# A nanobody against the helical face of a HicA toxin

A leucine on one of the target's helices lies at the centre of this site, touched by three side chains of the starting nanobody on an otherwise largely polar face. The target is a HicA family addiction module toxin from Cyanobacteriota. All structures and changes in binding described here are computed, not measured.

Target sequence: MPKKVRELKSILKQAGFTHKPAKGSHSKWKHPKLSTSIIIAGKDGDDAKSYLEKEVNEALEELNKIEQEEREEQEKKQE

Starting nanobody: QVQLVESGGALVQPGGSLRLSCAASGFTSGISIMRWYRQAPGKEREWVAGIIIRYNFPSYEDSVKGRFTISRDDARNTVYLQMNSLKPEDTAVYYCAARVSRARRGGYSYEYWGQGTQVTVSS

Folding the sequences together gives this model.
């Protein structure tokens, strides 16, 4: 079952993304640790397109990687 | 010692269902990402599904979307792949892979693999 647009927005918020309006009815989602942003189109009740699900997954994987690196750096400083 | 063990592969009829398990043991830090791959005879290994543990965010390859569901049991350190509406083209050896949040060097791309479990969909 495809995810709804609102479900993708919800997980992005939980992961620390913020958003603001973009062109038309789109929204632009950014995270301070990521250099790229995600543009989400469509209504909250719409099914998300496959490319958007993939884009969100890639962003979350990158964020997870960055945050792991930060935890490893913190562990070094606490020796 | 770190280990991944798949189980649940079997011979099933088209339209049938299977649940695969990937049990993890020996991990001193939490697993950050679990993925399922499959490899059919004469083909390259392909990604099927994954879950980012921290965000509980599953993702699926397009041809299995709606038929396969990844889930987890944190108490048992196990990830499942529920496979419904199976087709002959799902026939493959299924592998799980785990990325560990405390990779020793490089910080992020150390993956562990299981041995695989055979799924055969045939009448």
């Amino acid at each position: 079952m495809p995810k709804k647009v609102r479900e993708l927005k919800s997980i992005l918020k939980q992961a620390g993304f913020t958003h603001k309006p973009a062109k038309g009815s789109h929204s632009k989602w950014k995270h301070p640790k990521l250099s790229t942003s995600i543009i989400i189109a469509g209504k909250d009740g719409d099914d998300a397109k496959s490319y958007l699900e993939k884009e969100v997954n890639e962003a979350l994987e990158e964020l997870n990687k960055i945050e792991q690196e930060e935890r490893e750096e913190q562990e070094k400083k606490q020796e | 010692q770190v280990q991944l063990v798949e189980s649940g592969g079997a011979l099933v009829q088209p339209g049938g269902s299977l649940r695969l398990s990937c049990a993890a043991s020996g991990f001193t830090s939490g697993i950050s990402i679990m993925r399922w791959y499959r490899q059919a005879p004469g083909k390259e290994r392909e990604w099927v599904a994954g879950i980012i543990i921290r965000y509980n965010f599953p993702s699926y390859e397009d041809s299995v979307k709606g038929r396969f569901t990844i889930s987890r049991d944190d108490a048992r350190n196990t990830v499942y792949l529920q496979m419904n509406s199976l087709k002959p083209e799902d026939t493959a050896v299924y592998y799980c892979a785990a990325r560990v949040s405390r990779a020793r060097r490089g910080g992020y791309s150390y993956e562990y693999w299981g041995q695989g479990t055979q799924v055969t969909v045939s009448s």

Numbering runs sequentially along each chain, without an antibody scheme. The leucine is target Leu60, and the binder meets it with Ile52, Tyr55 and Phe57 of CDR2, while CDR3 lies farther along, by target Gln68 to Glu75. Each variant is built on the best binder so far, called the reference, and compared with it.

## 1. Val100 to Gly

After Val100 to Gly, the binder is predicted to bind more tightly. The valine, in CDR3, has no steady contact with the target, and the glycine only grazes target Gln68. The contacts explain little, though glycine may let the loop settle more comfortably. This variant becomes the reference.

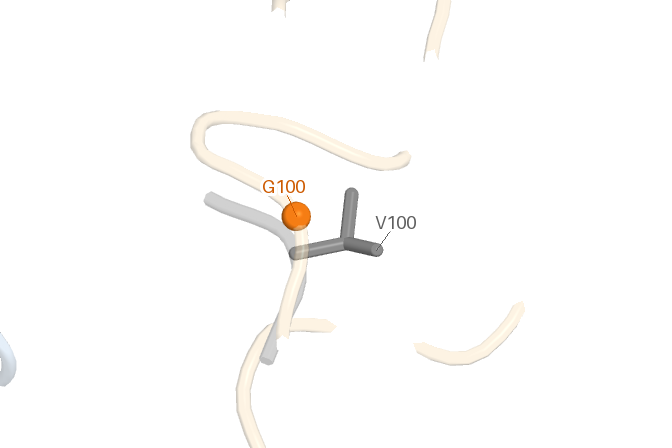
Val100 to Gly, with the old side chain gray and the new orange; target residues, blue in close-ups, are too distant to appear here. Only one of the repeated predictions is pictured each time, with dashes for its possible hydrogen bonds; the discussion ignores those that don't recur across predictions.

## 2. Pro58 to Ala and Arg102 to His

Taken together, Pro58 to Ala and Arg102 to His are predicted to favor binding. Proline rests against target Lys3, whereas alanine makes a backbone hydrogen bond to it. Arg102 pairs with target Glu75 but sits near the like charge of target Arg71; histidine sheds both interactions and just brushes target Gln68, Glu72 and Glu75. Binder Tyr55 also leaves target Ile11. Neither substitution can be credited alone, and both carry forward.

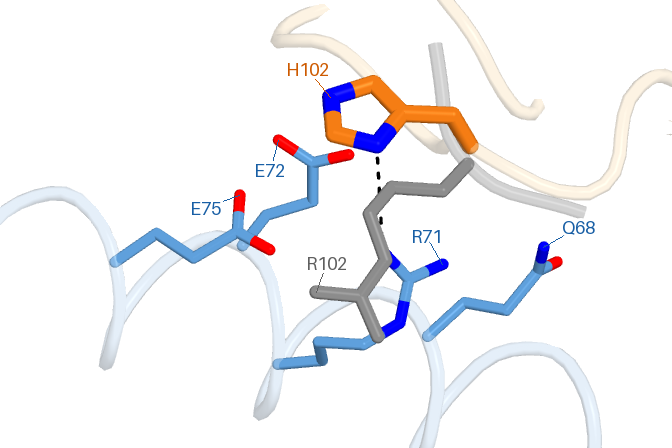
Arg102 to His, with target Gln68, Arg71, Glu72 and Glu75.

## 3. Arg54 to Asn

Arg54 to Asn makes predicted binding much weaker. This CDR2 position trades a salt bridge with target Glu67 for a hydrogen bond to target Asn64. Meanwhile binder Ser32 and Ile52 lose Asn64, and binder Ser59 loses its hydrogen bond to target Asn57. The short, neutral amide probably costs both the charge pairing and the fit of its neighbours. Arginine stays.

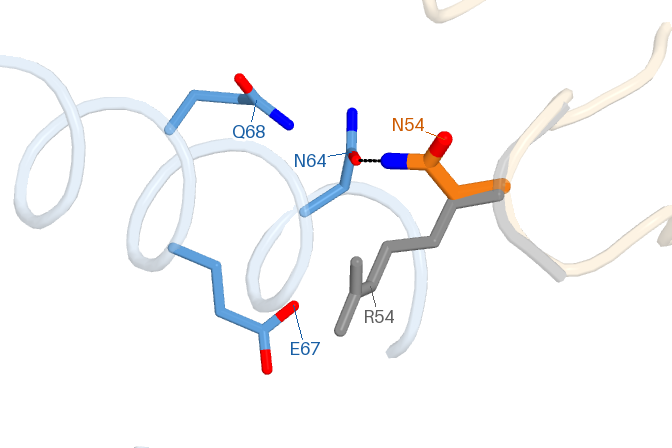
Arg54 to Asn, with target Asn64, Glu67 and Gln68.

## 4. Tyr108 to Gly

With Tyr108 to Gly, modelled binding to the target is worse. The CDR3 tyrosine hydrogen-bonds to target Asn64 and lies against target Lys65 and Gln68. Glycine offers only a backbone hydrogen bond to target Glu72, while binder Ala103 loses its own. That seems a poor return for the surface the ring covers, and tyrosine is kept.

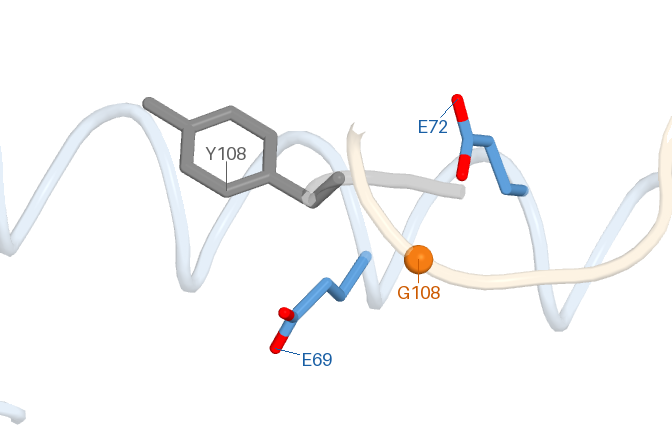
Tyr108 to Gly near target Glu69 and Glu72, with the old binder laid onto the new pose.

## 5. Ser32 to Ile

Binding after Ser32 to Ile is predicted to be much weaker. In CDR1, serine hydrogen-bonds to target Asn64, while isoleucine leans on target Gln68. Binder Ile52 loses its contact with Asn64, and the hydrogen bonds from binder Tyr55 and Gly100 to target Glu67 and Gln68 disappear. A branched hydrophobe apparently disrupts this polar network, so serine remains.

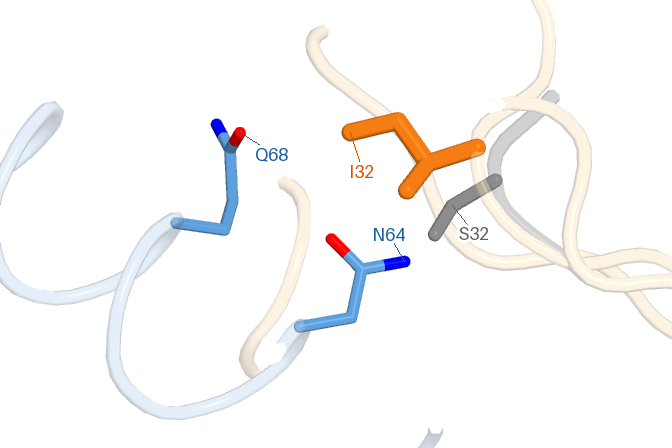
Ser32 to Ile, with target Asn64 and Gln68.

## 6. Ser59 to Met

After Ser59 to Met, the binder is expected to bind much as before. Serine, in CDR2, touches and hydrogen-bonds to target Asn57; methionine gives up the bond but spreads across target Glu53, Lys54 and Asn57. Binder Lys65 loses a hydrogen bond to target Ser50, and CDR3 exchanges backbone bonds to target Gln68 for one from the Ser101 side chain. Gains and losses may cancel, and the reference stands.

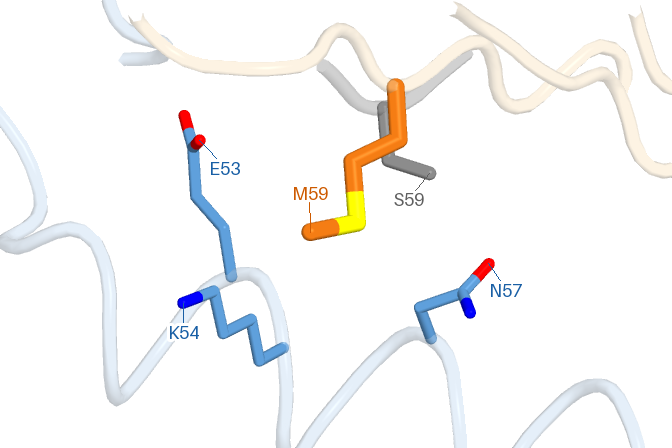
Ser59 to Met, with target Glu53, Lys54 and Asn57.

## 7. Ile52 to Val

Taken on its own, Ile52 to Val is predicted to disfavor binding. Both side chains sit against target Leu60, Glu61 and Asn64, so no partner is lost. Valine is one carbon smaller and presumably fills the same space less snugly. Isoleucine is retained.

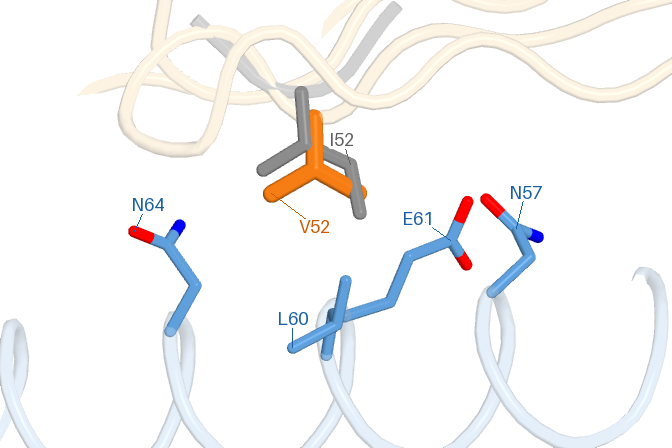
Ile52 to Val, with target Asn57, Leu60, Glu61 and Asn64.

## 8. Ser59 to Arg

Ser59 to Arg makes little difference to predicted binding. Like methionine, arginine replaces the hydrogen bond to target Asn57 with packing along target Glu53, Lys54 and Asn57, and it forms no salt bridge with the glutamate. Binder Tyr108 picks up target Glu69 and Glu72 without evident net benefit. The substitution is not kept.

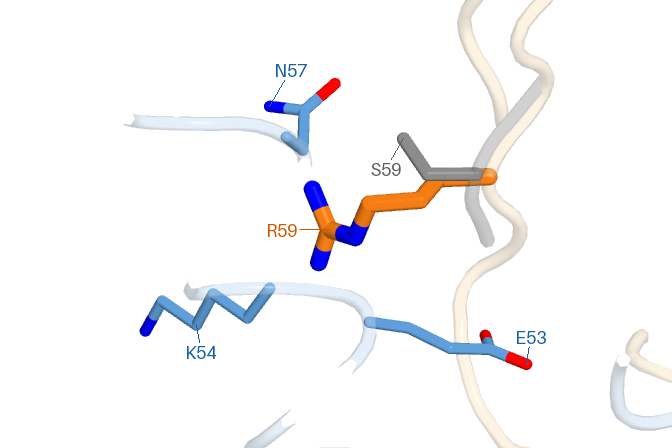
Ser59 to Arg, with target Glu53, Lys54 and Asn57.

## 9. Ser59 to Tyr

With Ser59 to Tyr, computed binding to the target is better. Tyrosine also gives up serine's hydrogen bond and covers target Glu53, Lys54 and Asn57. Since methionine and arginine reach the same residues, the advantage probably lies in shape: a flat ring can cover their aliphatic stems with less flexibility to lose. Tyr59 joins the reference.

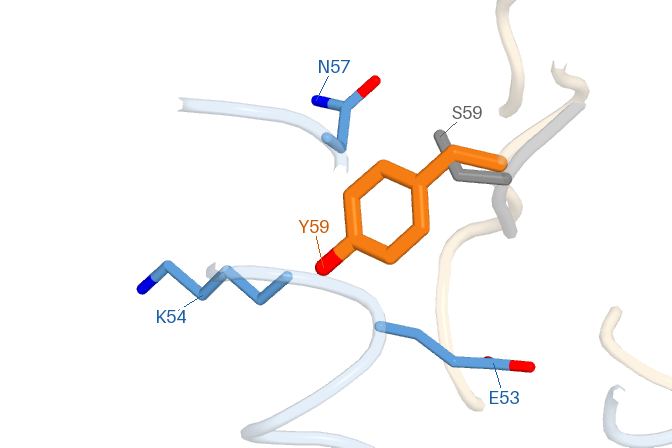
Ser59 to Tyr, with target Glu53, Lys54 and Asn57.

## 10. Met34 to Leu

Binding after Met34 to Leu is expected to be about the same. Neither residue makes a lasting target contact from this CDR1 position, which usually points into a nanobody's core. One hydrophobe seems to serve as well as the other, and methionine stays.

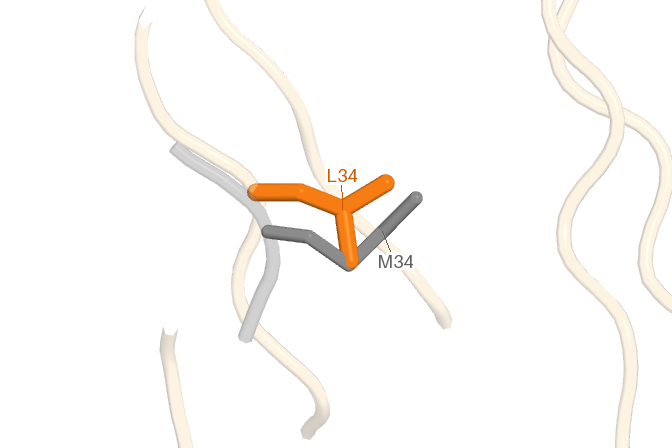
Met34 to Leu, with no target residue near enough to draw.

## 11. Tyr108 to Gly, alongside Tyr59

After Tyr108 to Gly in the reference that now carries Tyr59, the binder is predicted to bind far more loosely. The ring's packing against target Lys65 and Gln68 is lost, and this time glycine finds no stable contact. The absence of its earlier backbone bond to target Glu72 may contribute to the larger penalty. The reference is unchanged.

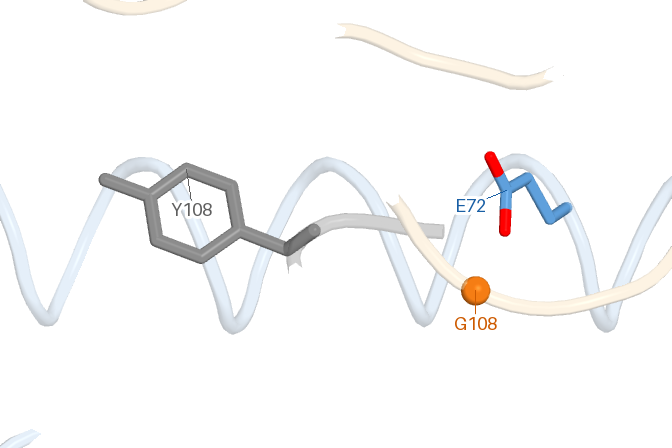
Tyr108 to Gly near target Glu72, with the old binder superposed on the new pose.

## 12. Tyr108 to Ser

By itself, Tyr108 to Ser is expected to disfavor binding strongly. Serine holds neither target Lys65 nor Gln68 and finds no other partner, while binder Ser32 loses its hydrogen bond to target Asn64. A hydroxyl on a short side chain seems no substitute for the ring, so the variant is set aside.

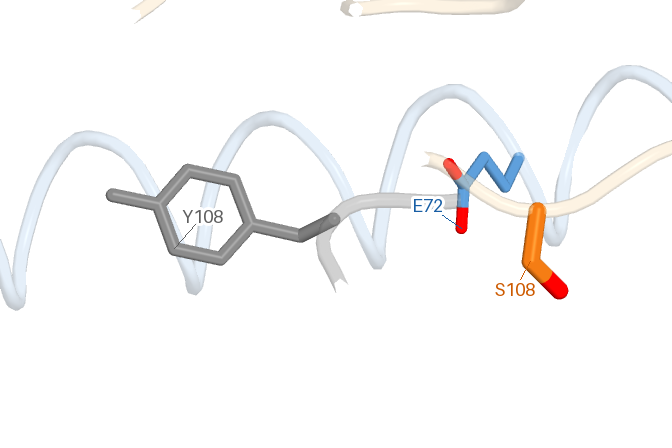
Tyr108 to Ser near target Glu72, with the old binder laid onto the new pose.

## 13. Phe57 to Leu

Phe57 to Leu makes predicted binding much weaker. Phenylalanine sits in the hydrophobic patch of target Leu8, Ile11, Val56 and Leu60, flanked by target Lys3 and Asn57. The leucine variant cannot be placed reliably on the target, so its contacts are unknown. The larger, flat ring plausibly anchors CDR2, and it is kept.

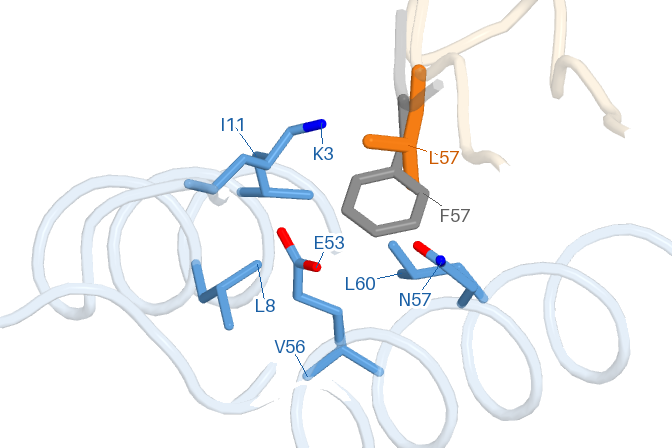
Phe57 to Leu, with target residues including Leu8, Ile11, Val56 and Leu60.

## 14. Tyr108 to Met

With Tyr108 to Met, modelled binding is far worse. Methionine does not take over the packing on target Lys65 and Gln68 or settle elsewhere on the target, and binder Tyr55 loses target Leu63 and Asn64. Length and hydrophobicity seem insufficient here, which points again to the ring. Tyrosine stays.

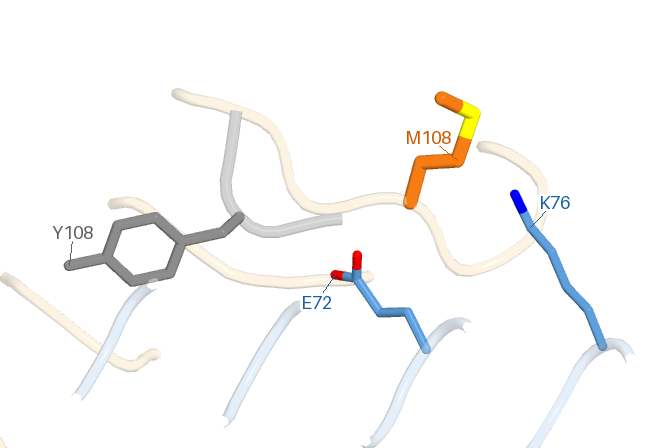
Tyr108 to Met near target Glu72 and Lys76, with the old binder superposed on the new pose.

## 15. Ala103 to Ser

Binding after Ala103 to Ser is predicted to be essentially the same. The CDR3 alanine only skims target Glu72, whereas serine hydrogen-bonds to it through both backbone and side chain. Such bonds may gain little over those the same groups make with water. Alanine remains.

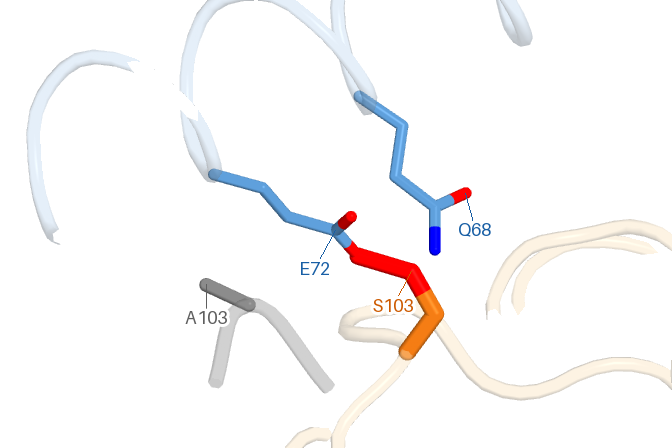
Ala103 to Ser near target Gln68 and Glu72, with the old binder laid onto the new pose.

## 16. Tyr59 to Phe

After Tyr59 to Phe, the binder is expected to bind about as before. Phenylalanine covers target Glu53, Lys54 and Asn57 just as tyrosine does, suggesting that the ring supplies the benefit and the hydroxyl is dispensable. The reference keeps tyrosine.

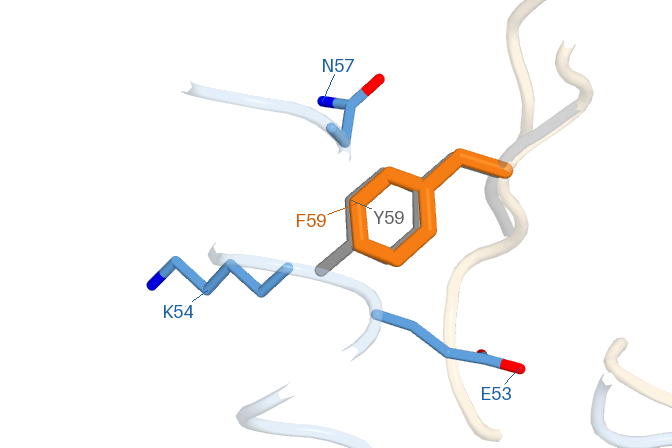
Tyr59 to Phe, with target Glu53, Lys54 and Asn57.

## 17. Ala103 to Asn

Taken alone, Ala103 to Asn appears to be neutral for predicted binding. A glancing contact with target Glu72 becomes a backbone hydrogen bond, and binder Tyr108 gains packing against target Glu69. As with serine, added polar contact here seems worth little, and the substitution is not carried forward.

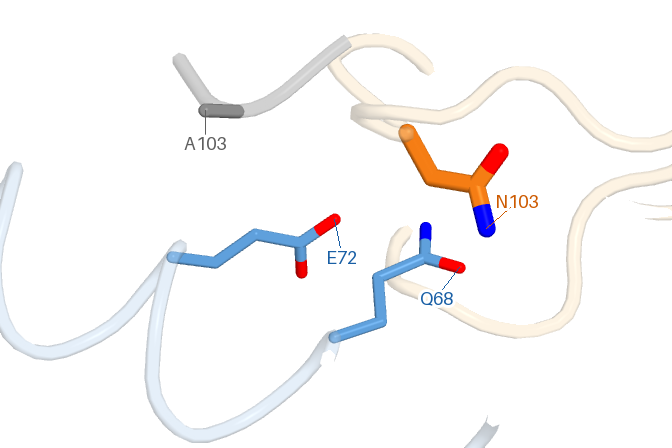
Ala103 to Asn near target Gln68 and Glu72, with the old binder superposed on the new pose.

## 18. Arg105 to Ile

Arg105 to Ile makes predicted binding stronger. Neither side chain steadily touches the target, but their CDR3 neighbours gain contacts: His102 packs against target Glu75, and Ala103 and Tyr108 make backbone hydrogen bonds to target Glu75 and Glu72, respectively. Binder Tyr55 loses target Leu63. The effect looks indirect, perhaps a reseating of the loop, and this variant becomes the reference.

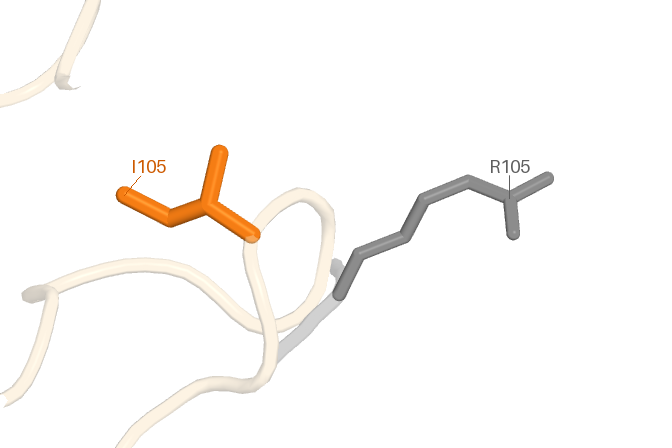
Arg105 to Ile, with the old binder laid onto the new pose and no target residue close enough to show.

## 19. Tyr59 to Asn and Tyr108 to Thr

With Tyr59 to Asn and Tyr108 to Thr, computed binding is far worse. Asn59 keeps target Asn57 but loses Glu53 and Lys54, and Thr108 loses target Lys65, Gln68 and Glu72. Binder Ser32 also drops its hydrogen bonds to target Asn64 and Gln68. New contacts, such as binder His102 against target Glu72, do not compensate. Earlier variants suggest that both rings matter, but their shares cannot be separated here. Neither substitution is kept.

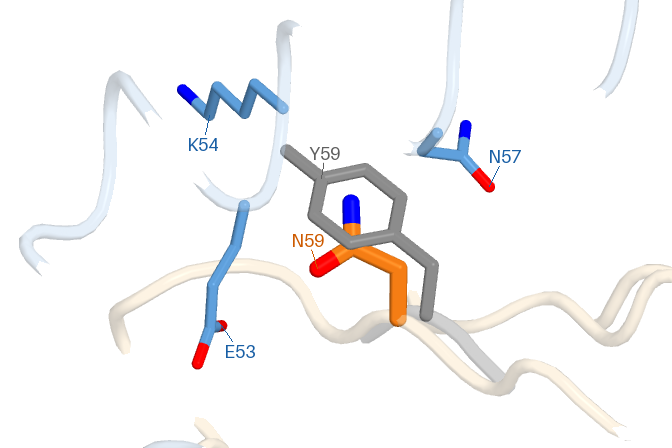
Tyr59 to Asn, with target Glu53, Lys54 and Asn57.

## The best design and what the target wants

The best design is variant 18, which carries Pro58 to Ala, Ser59 to Tyr, Val100 to Gly, Arg102 to His and Arg105 to Ile. It is predicted to bind far better than the start, with a confidently modelled interface.

Final nanobody: QVQLVESGGALVQPGGSLRLSCAASGFTSGISIMRWYRQAPGKEREWVAGIIIRYNFAYYEDSVKGRFTISRDDARNTVYLQMNSLKPEDTAVYYCAARGSHARIGGYSYEYWGQGTQVTVSS

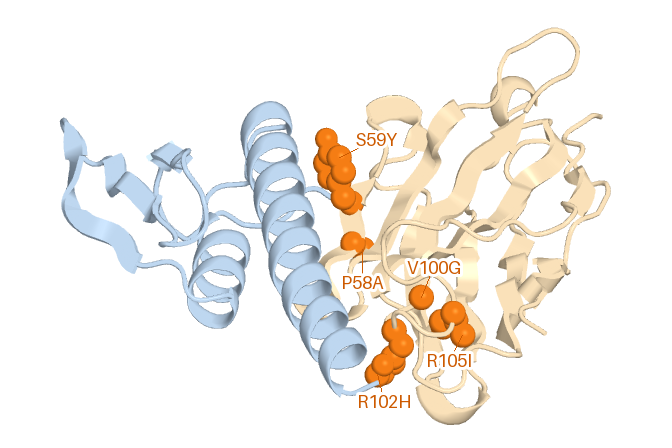
The whole final complex, with the target pale blue, the binder pale orange and side chains that differ from the start as orange spheres.

The predictions favor aromatic rings at three binder positions: Phe57 in the hydrophobic patch around target Leu60, tyrosine or phenylalanine at 59 across target Glu53, Lys54 and Asn57, and Tyr108 against target Lys65 and Gln68. Between them, they prefer the full bulk of binder Ile52 and the small, polar Ser32 facing target Asn64 and Gln68. Arginine is favored over asparagine at binder position 54, although its salt bridge to target Glu67 is absent from the final model. Binder Arg35, Tyr55 and Lys65 also contribute contacts but are untested.

In CDR3, the predictions favor Gly100 and Ile105, probably for how they seat the loop. Binder Ala58 and His102 are supported only as a pair, and positions 34 and 103 tolerate the substitutions tried. The changes to avoid, on these predictions, are replacing the binder's ring at 57 or 108 with a nonaromatic residue, shortening Ile52 or Arg54, and putting a bulky hydrophobe at 32.